Scientist: The target is the prophage-encoded Holliday junction resolvase RusA from Clostridia: MKLIIQDIPPSNNKFMGRGTRYIQSIQYQEEKTKWEWLVKSALGRRSVNHIEKATVKITYYFKDRRRRDPDNYSGKFILDGLVRANILKDDSFSNIDLVLIGEYDKENPRTEIEIQEATKC

The starting nanobody, numbered sequentially along its chain, is: QVQLQESGGGLVQAGGSLRLSCAASGFLISDLALGWYRQAPGKEREFVAAILFRDYTIYADSVKGRFTISRDNAKNTVYLQMNSLKPEDTAVYYCAAKEYEDGTGSDYWGQGTQVTVSS

Predicted complex (target, then binder):
């Protein structure tokens, strides 16, 4: 399954330690809700399988080549959205392998999410 | 506790328009993220539209350009204006809300209103 979202989540640093914790908590919950609904919008009418074990590959296409560290783009909002959209059963280490990729695309910045169910052998 | 009540559904011909309303009680809608979902018979519930803080809006591709979500804080009501309706838009439409105060992000649902679009 592949989802394409015409947005990129903010760096995790946006929610760290500089203002009042109350304002940052509200901004964090706003972003969480936004990304949950962006995932659901991208899913559309497609059937979902509550995948128990999967590889989840998130590729960010950034609009510029500025340095970005993967641990600041961990995919937390996206993974929570995938669980709430019933695509994944859960987003724990026992449920997923996570692959994070940063790319460059000035003309079409976006997030691509590929979900591959694990093959049981 | 948030309570949501939808209204404005009905039977309409293709190409027609309807305006759905969702009246909230127990909370001010200015403190909520609000959205609409729909469910056709035998289908999964589908996201339709949402309105967040600062009136940020999200639309499913299937309704973009035809549907408009809005709110009236004075009436504590959210609206879904549905134009250029198609038979494929036939479904029960549900209002949904998310409360930000709860760290769990609790979901609240209305009872639904039927929209039927005839060819």
């Amino acid at each position: 399954m592949k989802l394409i979202i015409q947005d990129i989540p903010p760096s995790n640093n946006k929610f760290m330690g500089r203002g009042t914790r109350y304002i940052q908590s509200i901004q964090y919950q706003e972003e969480k809700t936004k990304w949950e609904w962006l995932v659901k919008s991208a899913l559309g009418r497609r059937s979902v399988n509550h995948i128990e074990k999967a590889t989840v590959k998130i590729t960010y296409y950034f609009k510029d080549r500025r340095r970005r560290d993967p641990d600041n783009y961990s995919g937390k909002f996206i993974l929570d959205g995938l669980v709430r959209a019933n695509i994944l059963k859960d987003d724990s280490f026992s449920n997923i392998d996570l692959v994070l990729i940063g790319e460059y695309d000035k003309e079409n910045p976006r997030t691509e999410i590929e979900i591959q169910e694990a093959t049981k052998c | 506790q948030v309570q949501l009540q939808e209204s404005g559904g009905g039977l309409v011909q293709a190409g027609g328009s309807l305006r759905l309303s969702c009246a909230a009680s127990g909370f001010l809608i200015s403190d909520l993220a609000l959205g609409w979902y729909r469910q056709a018979p035998g289908k999964e519930r589908e996201f339709v539209a949402a309105i967040l803080f600062r009136d940020y809006t999200i639309y499913a591709d299937s309704v973009k350009g035809r549907f408009t979500i809005s709110r009236d804080n004075a009436k504590n009501t959210v609206y879904l204006q549905m134009n250029s309706l198609k038979p494929e838009d036939t479904a029960v439409y549900y209002c949904a809300a998310k409360e930000y105060e709860d760290g769990t992000g609790s979901d609240y649902w209305g009872q639904g209103t039927q929209v039927t679009v005839s060819s």

Colleague: Every structure and outcome here is a prediction, with no experimental measurement behind it.

Scientist: What is the net effect on binding of D102R in the nanobody's CDR3?

Colleague: A predicted gain, so this mutant becomes the running best. Neither residue holds a steady target contact, though binder Y56 gains a hydrogen bond to target D7. The contacts don't explain how the charge reversal helps.

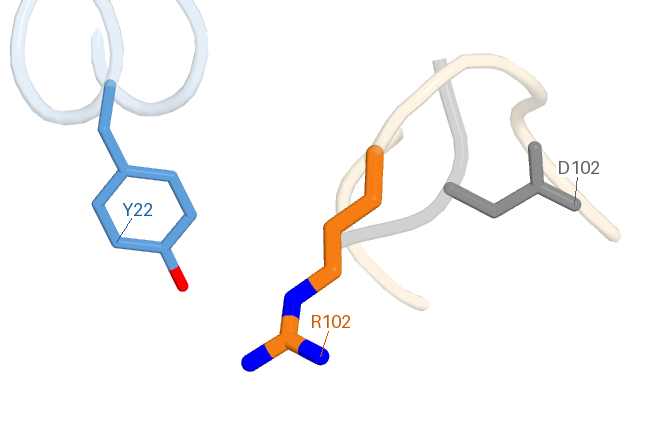
D102R near target Y22, with the old binder laid onto the new pose, the old side chain gray, the new one orange and the target residue blue. The close-ups each come from a single predicted structure, whose polar contacts are dashed; the text goes by what most predictions agree on, which may be fewer bonds.

Scientist: What do L52F in CDR2 and Y100W in CDR3 mean for target engagement?

Colleague: Much weaker predicted engagement, so neither is kept. Binder L52 rests against target K34 and W37, and phenylalanine adds T33. Position 100 still meets target Q29 and E30, but binder Y37 loses its hydrogen bond to target K40. Extra bulk may shift how the nanobody sits.

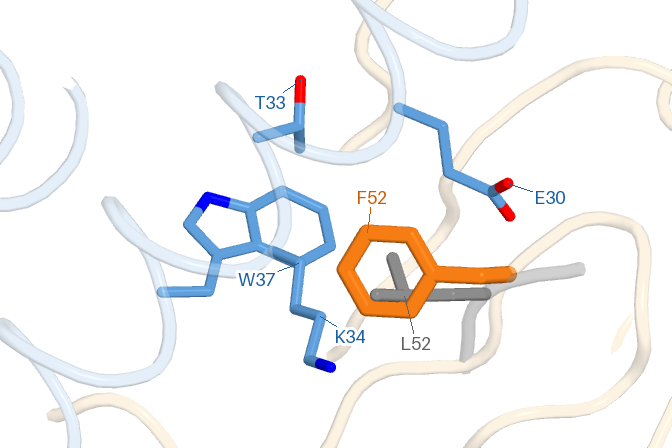
L52F beside target E30, T33, K34 and W37.

Scientist: Is binding impaired by Y100W alone?

Colleague: No, it's predicted to be preserved, and the running best stands. Either ring lies against target Q29 and E30, although binder Y56 loses its bond to target D7. That points to L52F as the trouble in the previous pair.

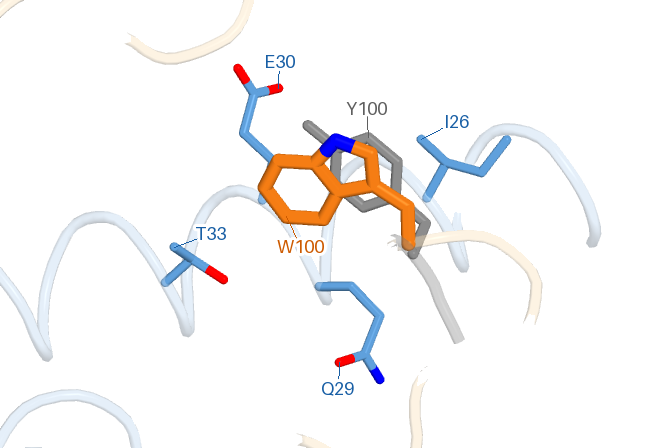
Y100W with target I26, Q29, E30 and T33.

Scientist: What is the net effect of F53H, Y56E and I58Q, all in CDR2?

Colleague: A large predicted loss, with no reliable binding arrangement. Binder F53 met target E30, Y56 met target D7 and K34, and I58 covered target W37 and L38. Polar replacements may sacrifice that packing, and glutamate could repel D7, but their effects can't be separated.

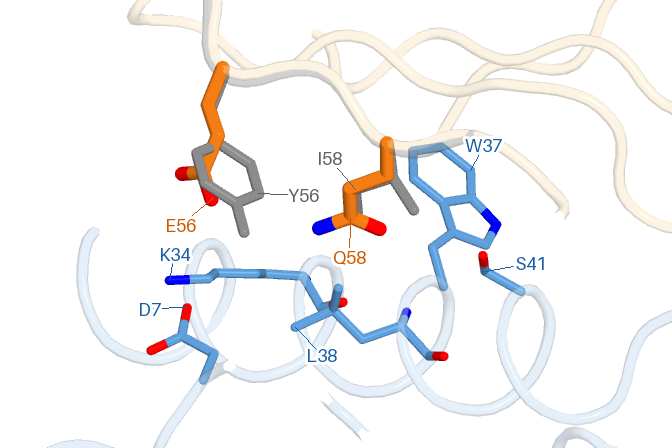
I58Q and Y56E laid onto the earlier pose, with target D7, K34, W37, L38 and S41.

Scientist: Predict the consequence of Y59F and Y100E.

Colleague: Probably far weaker engagement, and the mutant can't be placed with confidence. In CDR2, Y59 had a backbone hydrogen bond with target S41, which phenylalanine might retain. Y100E replaces a ring lying on target Q29 and E30 with a negative charge, so repulsion from E30 is plausible.

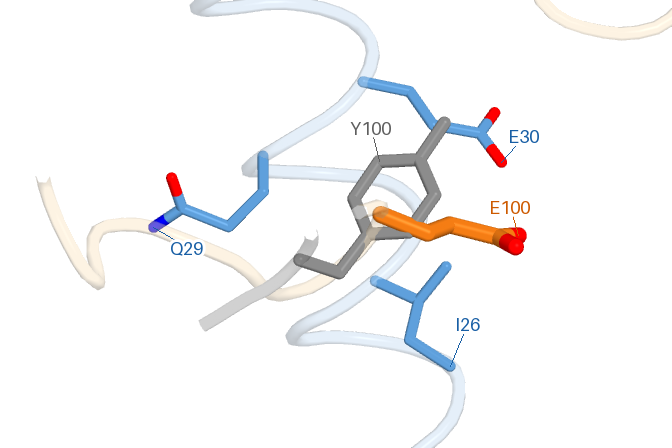
Y100E laid onto the earlier pose, with target I26, Q29 and E30.

Scientist: Is binding impaired by F53R with Y100W?

Colleague: Not at all; it's predicted to be enhanced, and both are carried forward. Arginine keeps phenylalanine's packing against target E30 and adds a salt bridge and a backbone hydrogen bond there. Binder W100 reaches target I26 and T33 as well as Q29 and E30. Since Y100W alone was neutral, F53R seems to make the difference, perhaps in cooperation with the larger ring.

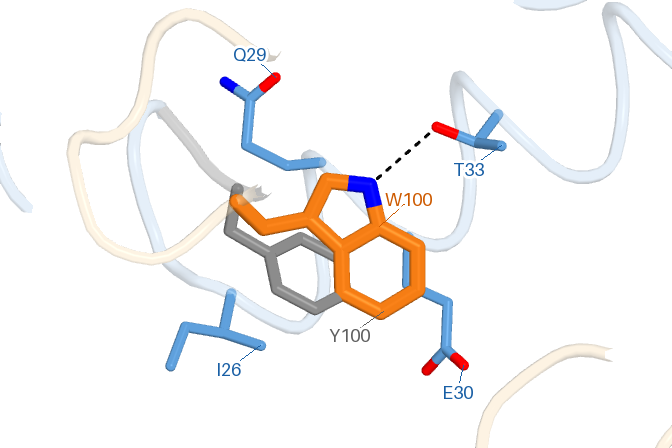
Y100W among target I26, Q29, E30 and T33.

Scientist: What is the net effect of L34D in CDR1 with A50V and Y59V in CDR2?

Colleague: A large loss in computed binding, leaving the pose uncertain. Binder L34 only grazed target W37, A50 sat against it, and Y59 had its backbone bond with target S41. Valine at 50 may crowd the tryptophan, or aspartate may unsettle the nanobody's fold.

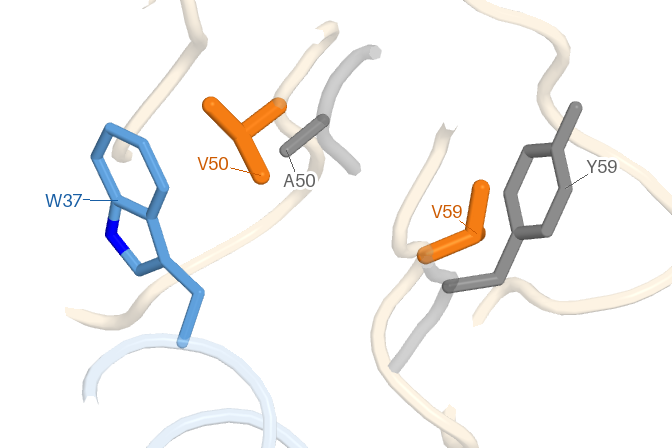
A50V and Y59V with target W37.

Scientist: How should engagement respond to L52H, R53G and I58V?

Colleague: It's expected to weaken sharply, and no dependable complex emerges. Binder L52 and I58 both lay against target K34 and W37, while R53 paired with target E30. These substitutions reduce hydrophobic surface and remove a charge partner, and either could matter.

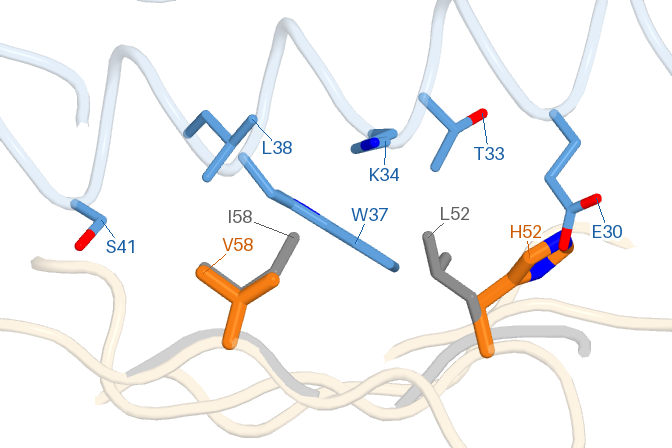
I58V and L52H laid onto the earlier pose, with target E30, T33, K34, W37, L38 and S41.

Scientist: Is binding impaired by R53E, I58F and Y59N?

Colleague: Yes, severely in the prediction, which gives no trustworthy new contacts. Glutamate would face target E30 with a like charge where arginine made a salt bridge. Phenylalanine may fit target K34, W37 and L38 less well than isoleucine, and asparagine could disturb the backbone bond with target S41.

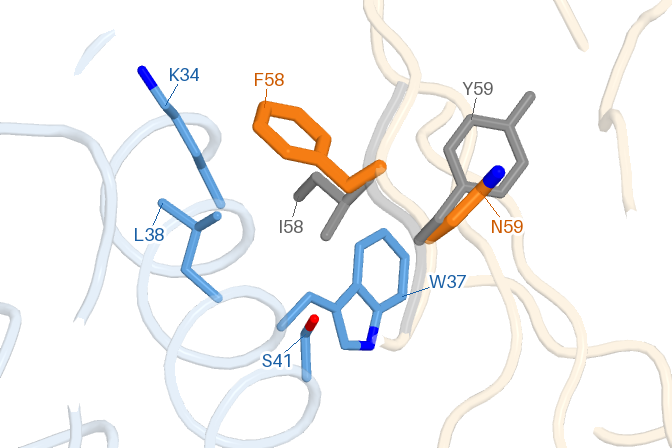
I58F and Y59N laid onto the earlier pose, with target K34, W37, L38 and S41.

Scientist: What is the net effect of G103R and D107R in CDR3?

Colleague: A predicted loss. Position 103 goes from brushing target Q29 to a backbone hydrogen bond with it. Binder D107 had no steady partner, whereas arginine forms a salt bridge with target E36 but sits close to target K40 and R84. Repulsion from those positive neighbours may outweigh the new bonds.

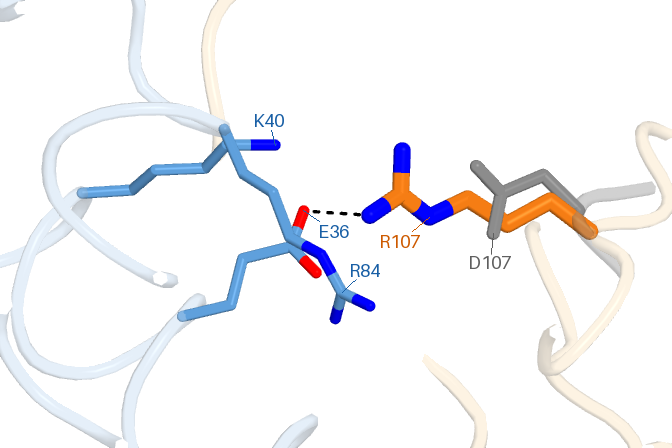
D107R with target E36, K40 and R84.

Scientist: Predict the consequence of A33L in CDR1 with I58K.

Colleague: Probably much weaker engagement, without a settled pose. Both original residues touched target W37, and I58 also met target K34 and L38. Leucine may be too large for alanine's space, while lysine brings a positive charge to a hydrophobic patch beside K34.

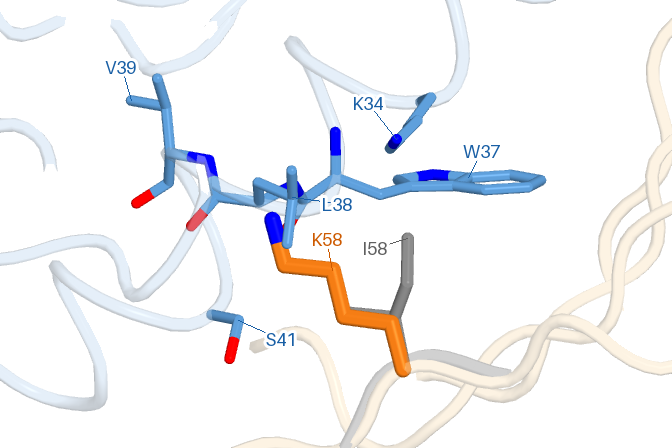
I58K laid onto the earlier pose, with target K34, W37, L38, V39 and S41.

Scientist: Is binding impaired by A33P?

Colleague: No, modelled binding is about the same, so alanine stays. Proline keeps the contact with target W37 and adds target T33, while binder K98 comes near the like charge of target K40. The compact ring apparently fits without offering an advantage.

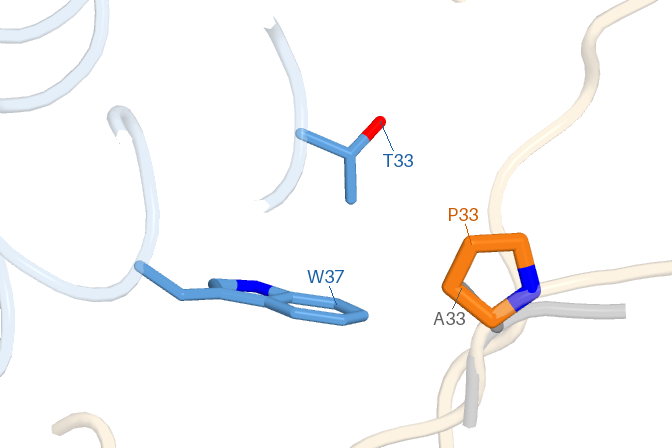
A33P beside target T33 and W37.

Scientist: What is the net effect of A33Y and G35I in CDR1, together with L52W?

Colleague: A large predicted loss, with no convincing placement on the target. Binder A33 and L52 sat against target W37, and G35 just reached it. All three grow considerably, so they may fill the space that this tryptophan needs.

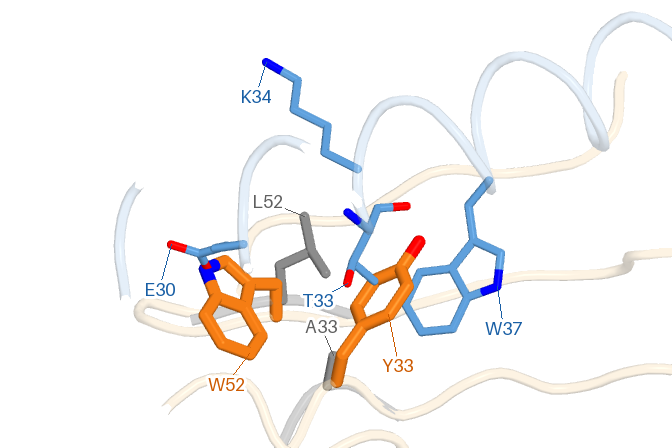
L52W and A33Y laid onto the earlier pose, with target E30, T33, K34 and W37.

Scientist: What would Y56V and K98N do to engagement?

Colleague: It's predicted to fall steeply, and the new contacts are uncertain. Binder Y56 hydrogen-bonded to target D7 and leaned on K34. In CDR3, K98 lay along target T33 and W37 and formed a salt bridge with E36. Valine lacks the hydroxyl and asparagine the charge, so both sites plausibly suffer.

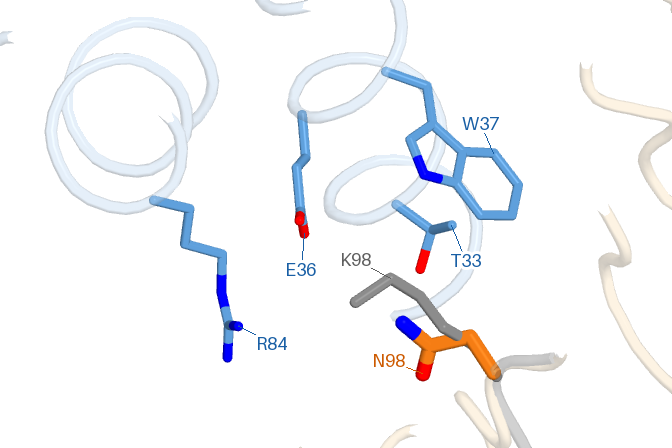
K98N laid onto the earlier pose, with target T33, E36, W37 and R84.

Scientist: Is binding impaired by G103M?

Colleague: No, it's preserved in the prediction, and the running best keeps glycine. Methionine lies against target Q24, S25 and Q29, where glycine only skimmed Q29. More contact in this area doesn't appear to buy anything.

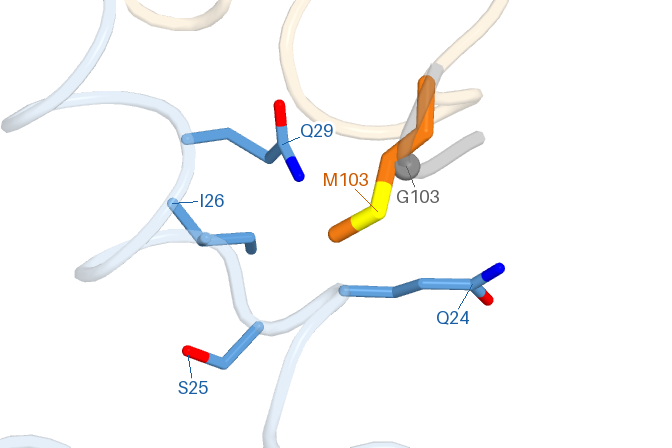
G103M with target Q24, S25, I26 and Q29.

Scientist: What is the net effect of T57L in CDR2 with K98R and G105P in CDR3?

Colleague: A predicted gain, and all three join the running best. Arginine keeps the salt bridge to target E36 and adds a hydrogen bond to T33, though it loses contact with W37 and remains near R84. Proline newly brushes target Q29 and R84 and may stiffen the loop. Position 57 has no steady contact either way. The extra hydrogen bond may help, but no substitution can be credited alone.

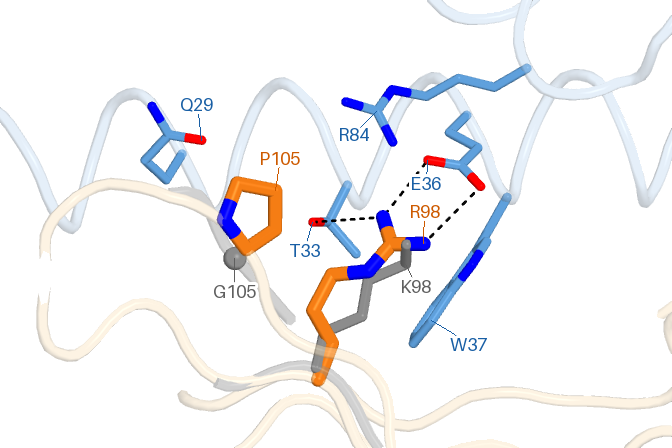
K98R and G105P with target Q29, T33, E36, W37 and R84.

Scientist: Predict the consequence of A33T and G103N.

Colleague: Probably far weaker engagement. Threonine keeps alanine's contact with target W37 and adds target T33, but binder Y37 loses its hydrogen bond to W37 and binder L52 loses its packing there. Binder G103 had by now gained a backbone bond with target Q29, which asparagine reduces to a glancing touch. Binder W100 also parts from target E30.

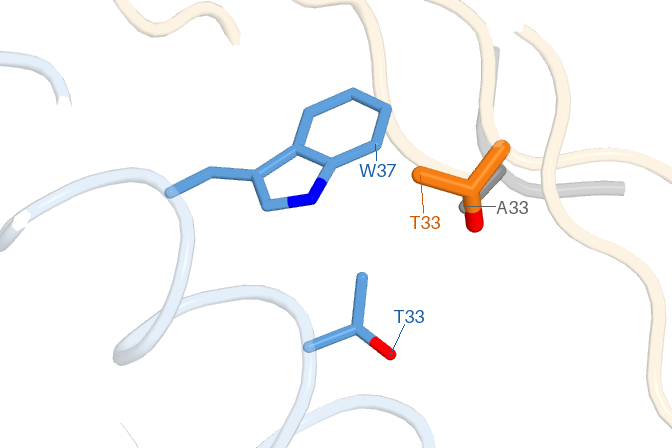
A33T next to target T33 and W37.

Scientist: Is binding impaired by R54S in CDR2 and S106I in CDR3?

Colleague: Not at all; predicted binding improves, and both are kept. Binder R54 had no steady contact in the running best, whereas serine makes side-chain and backbone hydrogen bonds with target E30. Position 106 has no lasting contact before or after. Binder R98 now reaches target W37, W100 trades target E30 and T33 for K32, and D107 nears the like charge of target E36. Serine's short reach may suit E30, though its effect isn't isolated.

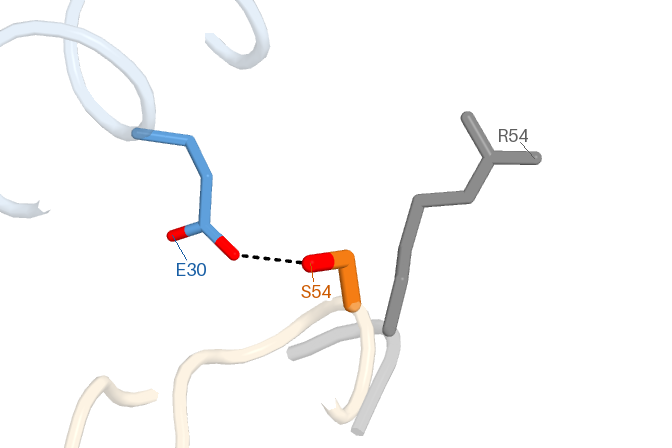
R54S beside target E30.

Scientist: What is the net effect of A33T by itself?

Colleague: A large predicted loss, so alanine remains. Threonine still touches target W37, but binder L52 and R98 come away from it, and binder Y37 no longer lies against target K40. Binder W100 regains target E30, evidently without compensating. Since proline was tolerated on an earlier design, the problem may be threonine's branching or polarity more than its size.

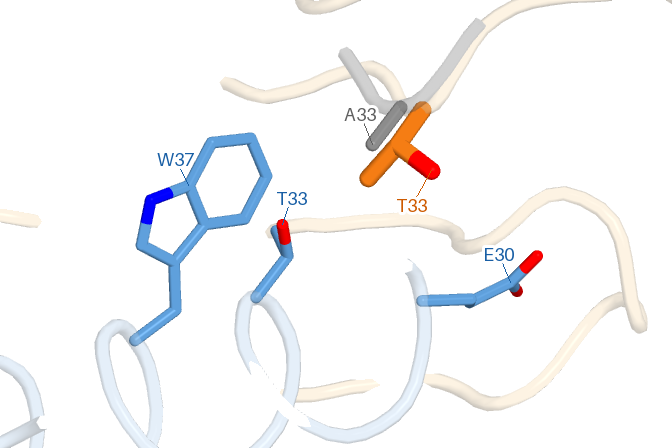
A33T with target E30, T33 and W37.

Scientist: Which design comes out best overall?

Colleague: The one carrying F53R, R54S, T57L, K98R, Y100W, D102R, G105P and S106I. It has a confidently modelled interface and is predicted to bind far better than the start: QVQLQESGGGLVQAGGSLRLSCAASGFLISDLALGWYRQAPGKEREFVAAILRSDYLIYADSVKGRFTISRDNAKNTVYLQMNSLKPEDTAVYYCAAREWERGTPIDYWGQGTQVTVSS

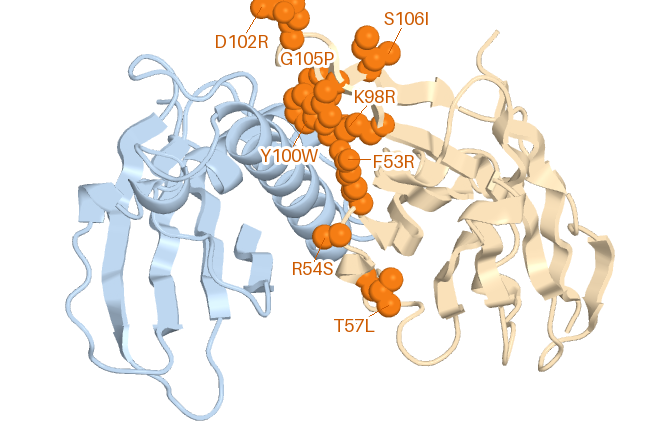
The final complex, with the target pale blue, the binder pale orange and side chains that differ from the start as orange spheres.

Scientist: What does this target want from a binder?

Colleague: The predictions favor a close, largely hydrophobic fit around target W37, with small binder residues at 33 and 50, aliphatic L52 and I58, and the framework aromatics Y37 and F47. Polar partners surround that centre. Binder R53 and S54 hydrogen-bond with target E30, R98 pairs with target E36, Y56 with target D7, and framework E46 with target R45. Binder Y59 has a backbone bond with target S41, and an aromatic at 100 covers target Q29.

They disfavor threonine at binder position 33 and, apparently, phenylalanine at 52. Less certainly, because those substitutions came in groups, they argue against other bulk around target W37, polar residues at binder 58, acids facing target E30, and arginine at binder 107 beside target K40 and R84. Added contacts seem to be worth little if they disturb the fit around W37.